Fitting a helical binder to a charged regulator

Charged protein surfaces are awkward to bind. Their polar groups are already comfortable in water, so a binder must replace that water with well-placed partners while finding some nonpolar surface to cover. The target here, a helix-turn-helix transcriptional regulator from Cellvibrionaceae, poses this problem with a site rich in lysine and arginine.

Target sequence: MNKFDSELDCSKGTNTMAEKKYLASLSEEARNSLEILGENIAIARKARGWSQKEAAERFQMSKTTLVAVEKGDPKSSIGSYLAALDIMNLLDGLDSIAASHRDPITRAAKISPRR

Starting minibinder, 84 residues: DTERIYRIAFGSFEEVREKYRGNRRARDLIDDAYDDLDDRVDDLIDNADEDEDELFDRAIALIDAYRATLEARLDADDDAAAAA

Structure prediction before any mutation:
Amino acid sequence: MNKFDSELDCSKGTNTMAEKKYLASLSEEARNSLEILGENIAIARKARGWSQKEAAERFQMSKTTLVAVEKGDPKSSIGSYLAALDIMNLLDGLDSIAASHRDPITRAAKISPRR
Amino acid sequence: DTERIYRIAFGSFEEVREKYRGNRRARDLIDDAYDDLDDRVDDLIDNADEDEDELFDRAIALIDAYRATLEARLDADDDAAAAA
């Protein structure tokens, strides 16, 4: 009957969903990519036989934070995503993201003849 | 051990998830049901006093019950299952 209402009564008043400016401008593609990462983290956790409670302890985060990470919540810190990946040994390839050799603009700028 | 119980839960629900590949609505329902099952298995293990074999059997029965309830709900939403 009322077992759910009293635990969620913290989202009222002027603190109504104040959001970071970049959240409003995230493209659907960016949001989808983060959702995929969260889904992959959840699948990897499940494959290891960990409940959300057990995994949250291993990742040194709250269960609430882990639930948000697994849903791909862009309000979760990048550090939370990295903590999960690190403990599960799933960081391979992360250092290639935005790497200079993969971005033609960065490569071109490095070849610039300026001395 | 408890990791085996959760891996069995994962495998069981992955079978259902595979049947509904490409059906986003069904996938969301399956994932939400799994999160609830995750909590219920935690509660079962935390409150258990029985030996390991008896706990295992109760956990498997719980997993099977959740899967059956989920599949009945998905069958009622046949439109979601027809997205192939």

All structures and outcomes here come from computer prediction, with nothing measured in a lab. Each mutant is built on, and compared with, the baseline, meaning the best design so far. Substitutions are always in the binder, whose first two helices face the target.

Would a mutant with Arg7 to Ala, Arg24 to Glu, Asp38 to Glu and Asp42 to Ala bind better than the baseline? Prediction: probably not; it falls far short. In the baseline's second helix, Asp38 forms a salt bridge with the target's Arg45 and hydrogen-bonds to the backbone of its Gln52, while Asp42 hydrogen-bonds to its Ser51. Both arginines are peripheral. The mutant has no reliable bound model, so its contacts are unknown, but disturbing this polar cluster is a plausible cause.

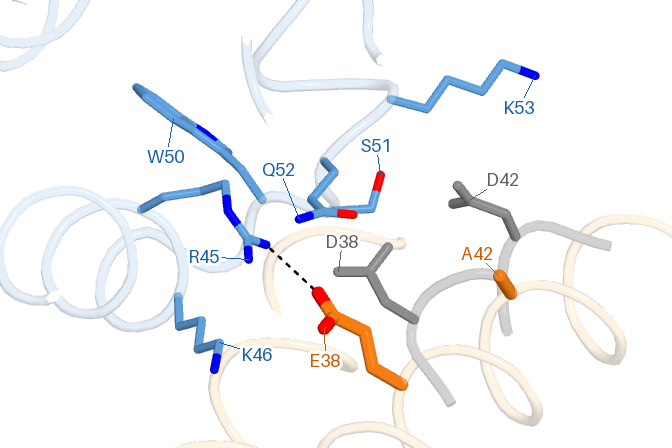
Asp38 to Glu and Asp42 to Ala near the target's Arg45, Ser51, Gln52 and Lys53, with old side chains gray, new ones orange and target residues blue. The close-ups each come from a single predicted structure, whose polar contacts are dashed; some don't hold up in repeat predictions, and the text doesn't count them.

What is the binding outcome of Glu3 to Arg with Tyr6 to Arg? Prediction: a reduction. On the first helix, Glu3 lies against the target's Trp50 and pairs with its Arg58, while Tyr6 covers the target's Gly49 and Ser51. No dependable pose emerges, perhaps because two new positive charges face an already basic surface.

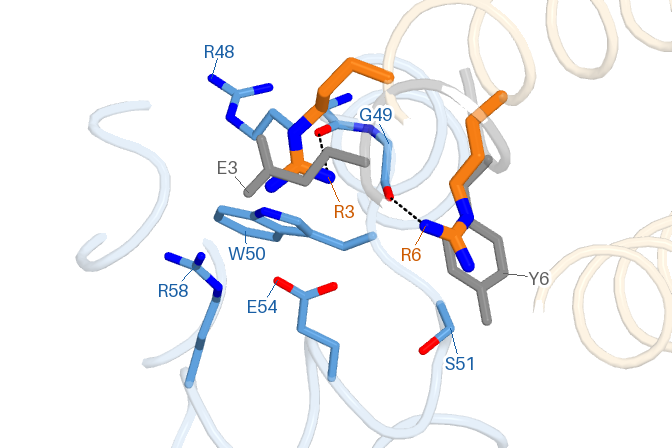
Glu3 to Arg and Tyr6 to Arg near the target's Gly49, Trp50, Ser51 and Arg58.

True or false: Phe10 to Leu with Asp38 to Glu costs the binder some of its binding. Prediction: true, and the loss is large. Phe10, on the first helix, rests on the target's Ile43, Lys46 and Ala47. Leucine lacks its flat face, and glutamate carries the charge of Asp38 one carbon farther out. Either could spoil the fit.

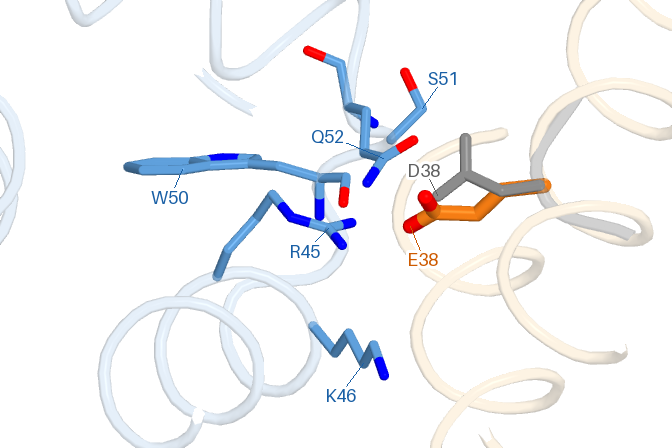
Asp38 to Glu, overlaid on the baseline pose, near the target's Arg45, Ser51 and Gln52.

Gain, loss or no change from Asp38 to Thr with Asp39 to Tyr? Prediction: a large loss. These second-helix neighbors pair with the target's Arg45 and Lys63, respectively. Neither replacement is charged, so the forfeit of two salt bridges is a likely explanation.

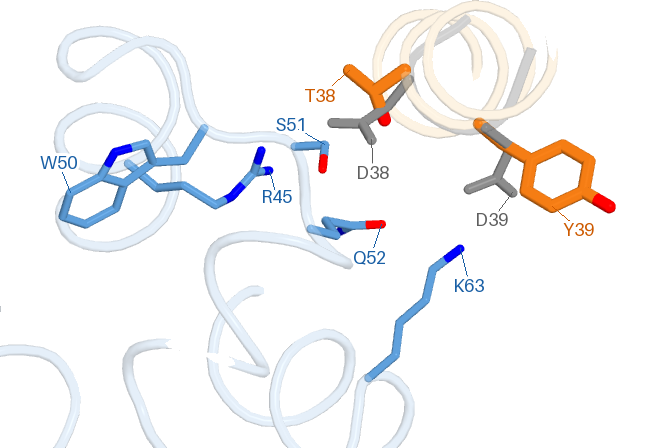
Asp38 to Thr and Asp39 to Tyr, overlaid on the baseline pose, near the target's Arg45 and Lys63.

Would Glu3 to Val with Arg7 to Ile count as affinity maturation? Prediction: no, affinity erodes sharply. Valine cannot pair with the target's Arg58, and isoleucine replaces a first-helix arginine that only grazes the target from Lys46 to Gly49. Both newcomers are also beta-branched, which may weaken the helix.

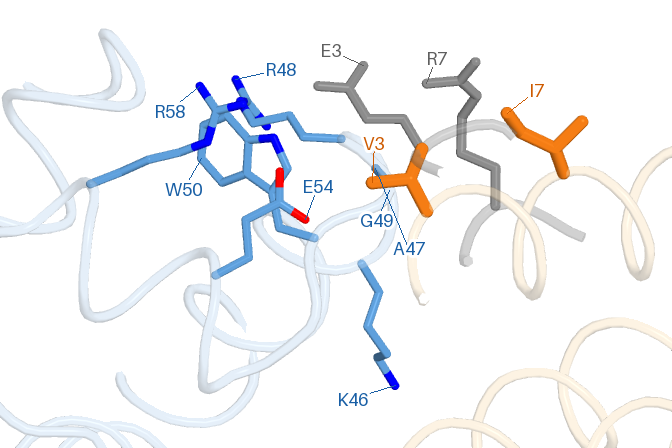
Glu3 to Val and Arg7 to Ile near the target's Arg48, Gly49, Trp50 and Arg58.

If Phe10 to Ile, Asp32 to Glu, Tyr34 to Pro and Asp38 to Leu were built together, would the mutant beat the baseline? Prediction: probably not; it trails badly. On the second helix, Asp32 hardly reaches the target's Lys71, but Tyr34 leans on its Lys46. Proline tends to break helices, leucine cannot make the polar bonds of Asp38, and two aromatic rings are gone, so there are several suspects.

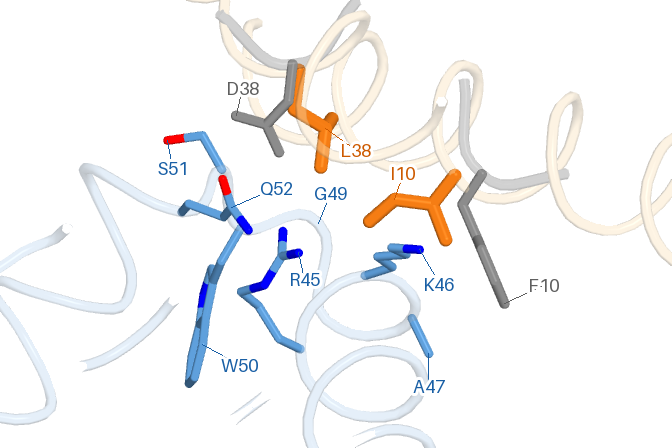
Asp38 to Leu and Phe10 to Ile, overlaid on the baseline pose, near the target's Arg45, Lys46, Ala47 and Gln52.

What happens to binding with Tyr6 to Phe, Phe10 to His, Arg17 to Ala and Asp32 to Asn? Prediction: a steep reduction. Position 6 keeps its ring, but the first helix gives up the salt bridge from Arg17 to the target's Glu39. Polar histidine may suit the patch around the target's Ala47 poorly, though no substitution is isolated here.

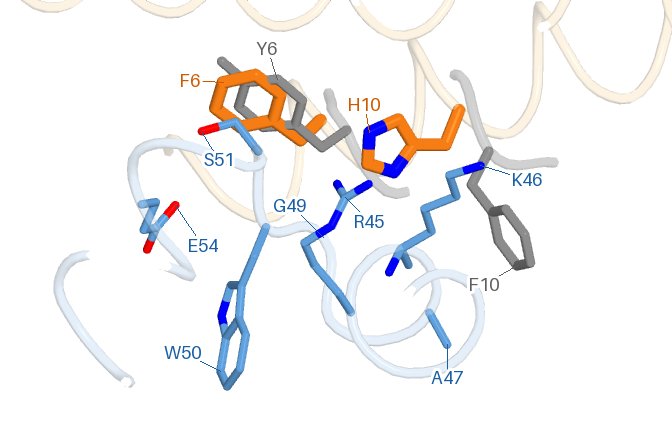
Phe10 to His and Tyr6 to Phe near the target's Lys46, Ala47, Gly49 and Ser51.

True or false: Glu3 to Met, Tyr6 to His, Arg24 to Tyr and Asp46 to Asn together weaken binding. Prediction: true, by a wide margin. Asp46, on the second helix, pairs with the target's Lys53, whereas Arg24 only skims its Glu35. Neutralizing both Glu3 and Asp46 removes two salt bridges, which may matter more than the smaller ring at position 6.

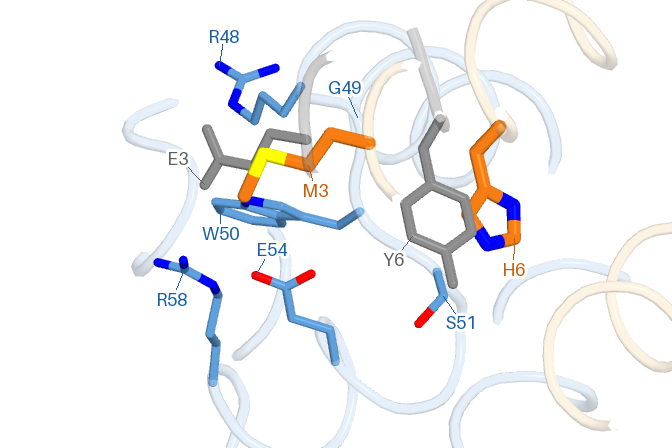
Glu3 to Met and Tyr6 to His near the target's Gly49, Trp50, Ser51 and Arg58.

Gain, loss or no change from Glu3 to Asn with Asp39 to Met? Prediction: a heavy loss. The target's Arg58 and Lys63 each lose an acidic partner. Asparagine is still polar, but that is probably a poor stand-in for charge.

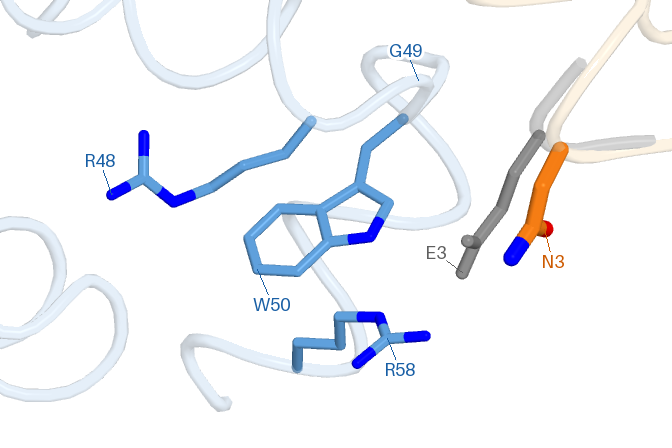
Glu3 to Asn, overlaid on the baseline pose, near the target's Trp50 and Arg58.

Is Tyr6 to Trp with Asp35 to Glu an affinity-maturing change? Prediction: no, affinity declines. Asp35, on the second helix, has only glancing contact with the target's Gln52 and Lys71. Tryptophan may be too bulky for the turn at the target's Gly49, although there is no trustworthy pose to confirm it.

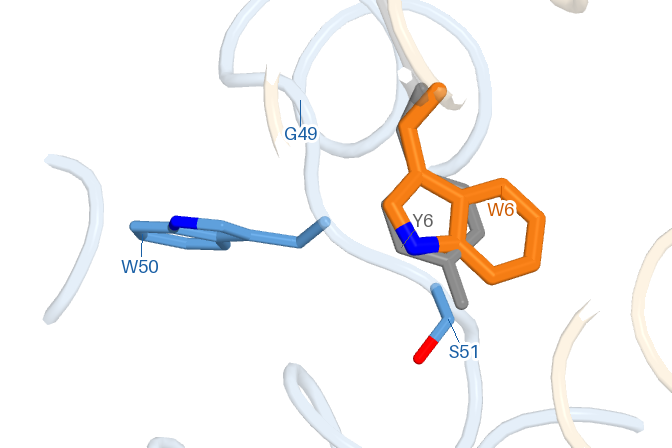
Tyr6 to Trp near the target's Gly49, Trp50 and Ser51.

Would Phe10 to Gln with Tyr34 to Lys outdo the baseline? Prediction: probably not; it lands far behind. Both original rings touch the target's Lys46, whose long hydrocarbon stem can pair well with aromatics. The replacements presumably offer less nonpolar cover, and the new lysine brings a like charge.

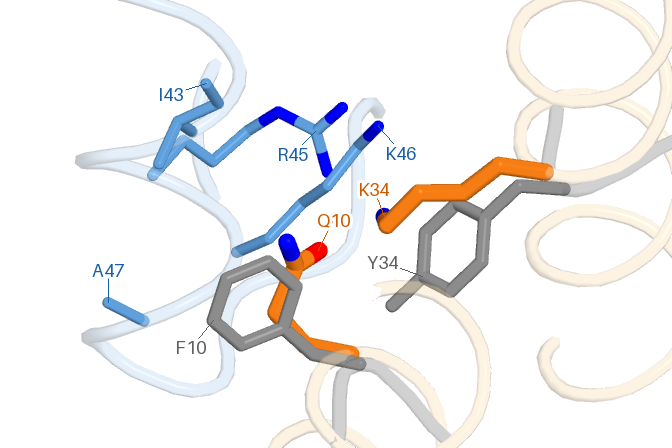
Phe10 to Gln and Tyr34 to Lys, overlaid on the baseline pose, near the target's Ile43, Lys46 and Ala47.

What is the effect on binding of Glu3 to Met with Asp38 to Gln? Prediction: a large reduction. Glutamine can still hydrogen-bond, but neither new residue can form a salt bridge, which likely leaves the target's Arg45 and Arg58 unpaired.

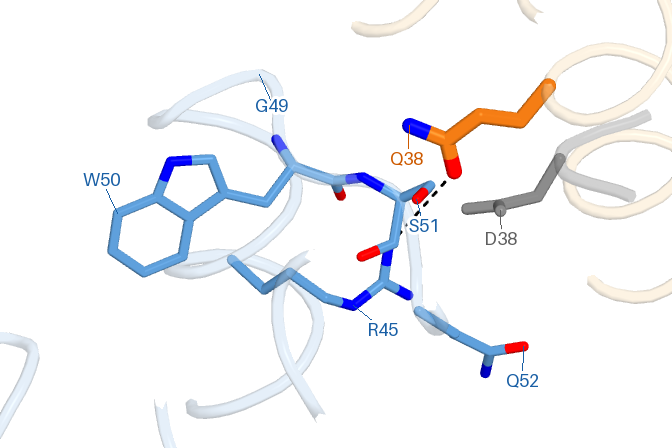
Asp38 to Gln near the target's Arg45, Ser51 and Gln52.

True or false: Tyr6 to Gln, Phe10 to Met, Arg27 to Lys and Asp46 to Gln reduce binding. Prediction: true, much of it is lost. Arg27, on the second helix, pairs with the target's Glu39, and lysine at least keeps the charge. Losing two first-helix rings and the acid facing the target's Lys53 seems the likelier cause.

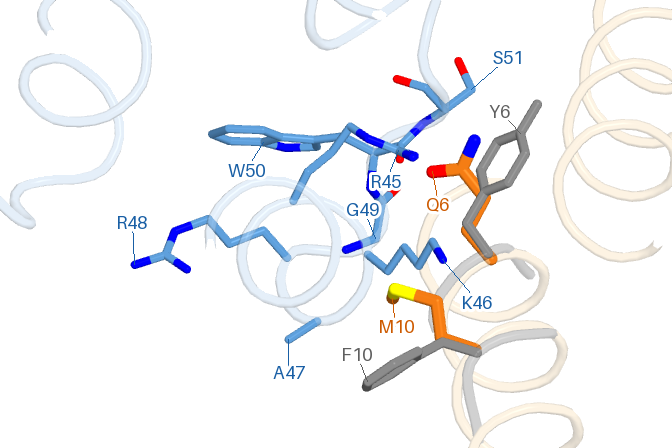
Tyr6 to Gln and Phe10 to Met, overlaid on the baseline pose, near the target's Lys46, Ala47, Gly49 and Ser51.

Gain, loss or no change from Tyr6 to Phe with Glu14 to Gln? Prediction: a gain, and this mutant becomes the baseline. Phe6 covers the target's Gly49 and Ser51 as tyrosine did, so the hydroxyl looks dispensable. Position 14, on the first helix, has no lasting target contact before or after. Elsewhere, an unfavorable approach between the binder's Asp31 and the target's Glu39 disappears, which may help. The earlier loss involving Phe6 probably arose from the accompanying substitutions.

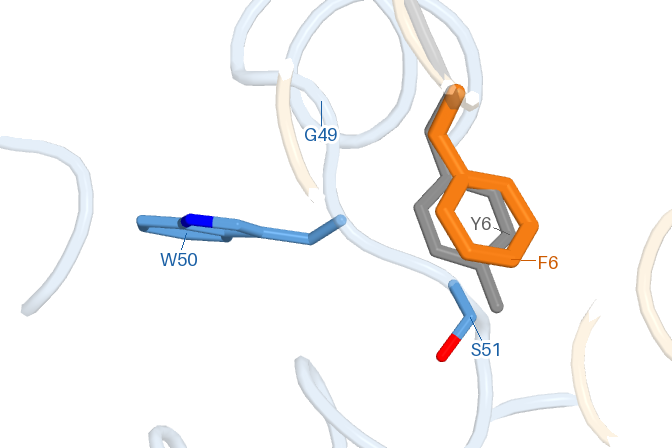
Tyr6 to Phe near the target's Gly49, Trp50 and Ser51.

Would Gly11 to Ala with Asp42 to Gln mature affinity? Prediction: yes, affinity rises, and both are carried forward. Gln42 hydrogen-bonds to the target's Ser51 and rests against its Lys53, just as aspartate did, so the contacts do not explain the gain. Ala11 makes no steady target contact. Both new residues favor helices more than the old ones, however, and may steady the binder's fold.

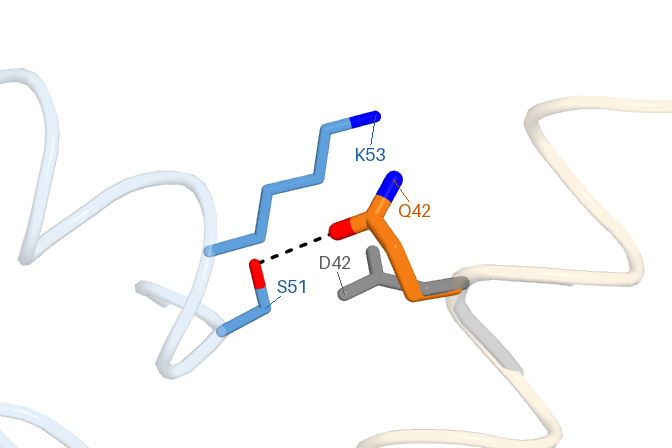
Asp42 to Gln near the target's Ser51 and Lys53.

Would a mutant with Glu3 to Asp and Gln42 to Phe surpass this baseline? Prediction: probably not; it falls well short, by a large margin. Aspartate keeps the charge but may be too short to lie along the target's Trp50 and reach its Arg58. Phenylalanine cannot hydrogen-bond to the target's Ser51. Without a reliable pose, either remains a candidate.

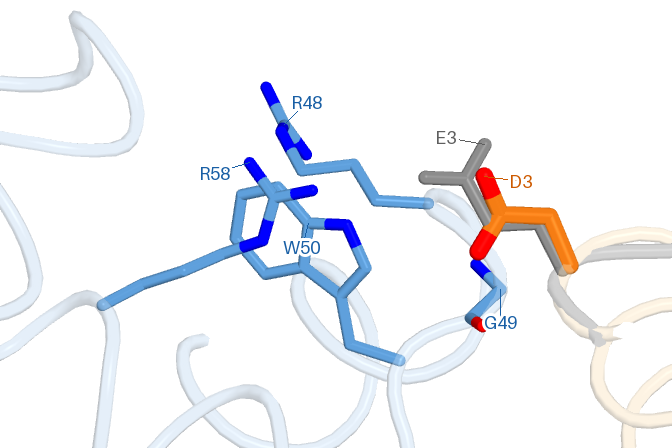
Glu3 to Asp, overlaid on the baseline pose, near the target's Gly49, Trp50 and Arg58.

How does binding respond to Phe10 to Tyr with Tyr34 to Asp? Prediction: a large reduction. Aspartate might seem a natural partner for the target's Lys46, but it sacrifices the ring that lay against that residue. The added hydroxyl at position 10 may also sit badly near the target's Ile43 and Ala47.

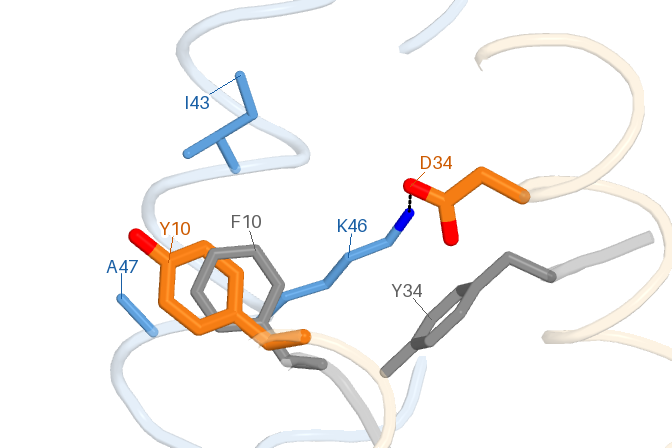
Phe10 to Tyr and Tyr34 to Asp near the target's Ile43, Lys46 and Ala47.

True or false: Arg7 to Lys, Ala9 to Met, Arg17 to Tyr and Asp49 to Asn cost some binding. Prediction: false; binding improves, and all four are kept. Lys7 settles against the target's Arg48 and Gly49, which arginine only brushed. Tyr17 trades the salt bridge with the target's Glu39 for a faint touch on its Lys46. Positions 9, in the first helix, and 49, in a loop, have no steady target contact either way. Meanwhile, Phe10 loses contact with the target's Ile43, and Asp38 stops nestling against its Gln52 but keeps the backbone hydrogen bond. The closer fit of Lys7 may contribute, but the credit belongs to the set.

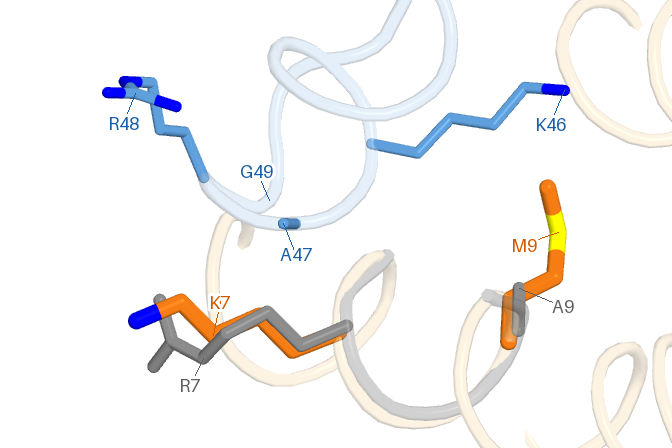
Arg7 to Lys and Ala9 to Met near the target's Lys46, Ala47, Arg48 and Gly49.

That mutant is the best design overall, with a confidently modelled interface and far better predicted binding than the start. It carries Phe6, Lys7, Met9, Ala11, Gln14, Tyr17, Gln42 and Asn49.

Final sequence: DTERIFKIMFASFQEVYEKYRGNRRARDLIDDAYDDLDDRVQDLIDNANEDEDELFDRAIALIDAYRATLEARLDADDDAAAAA

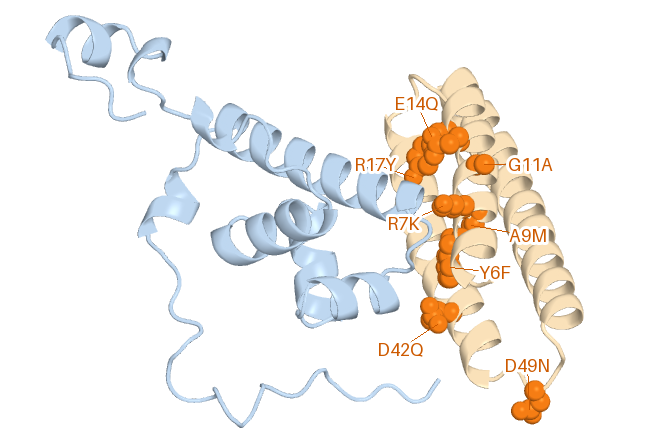
The final complex, with the target pale blue, the binder pale orange and side chains that differ from the start shown as orange spheres.

For this target, the predictions favor acids matched to its basic residues: the binder's Glu3 to Arg58, Asp38 to Arg45, Asp39 to Lys63 and Asp46 to Lys53. The binder's Arg27 answers the target's Glu39, and a second salt bridge there appears optional. They also favor aromatic rings, with Phe6 over the target's Gly49 and Ser51, Phe10 on its Lys46 and Ala47, and Tyr34 on its Lys46. Lysine fits at binder position 7, and position 42 suits a hydrogen-bonding partner for the target's Ser51, with no charge required.

The predictions argue against neutralizing those four acids, changing the length of Glu3 or Asp38, replacing Phe10 or Tyr34, or putting a charged, polar or oversized side chain at position 6. Since every mutant combines several substitutions, these preferences are inferred from recurring patterns.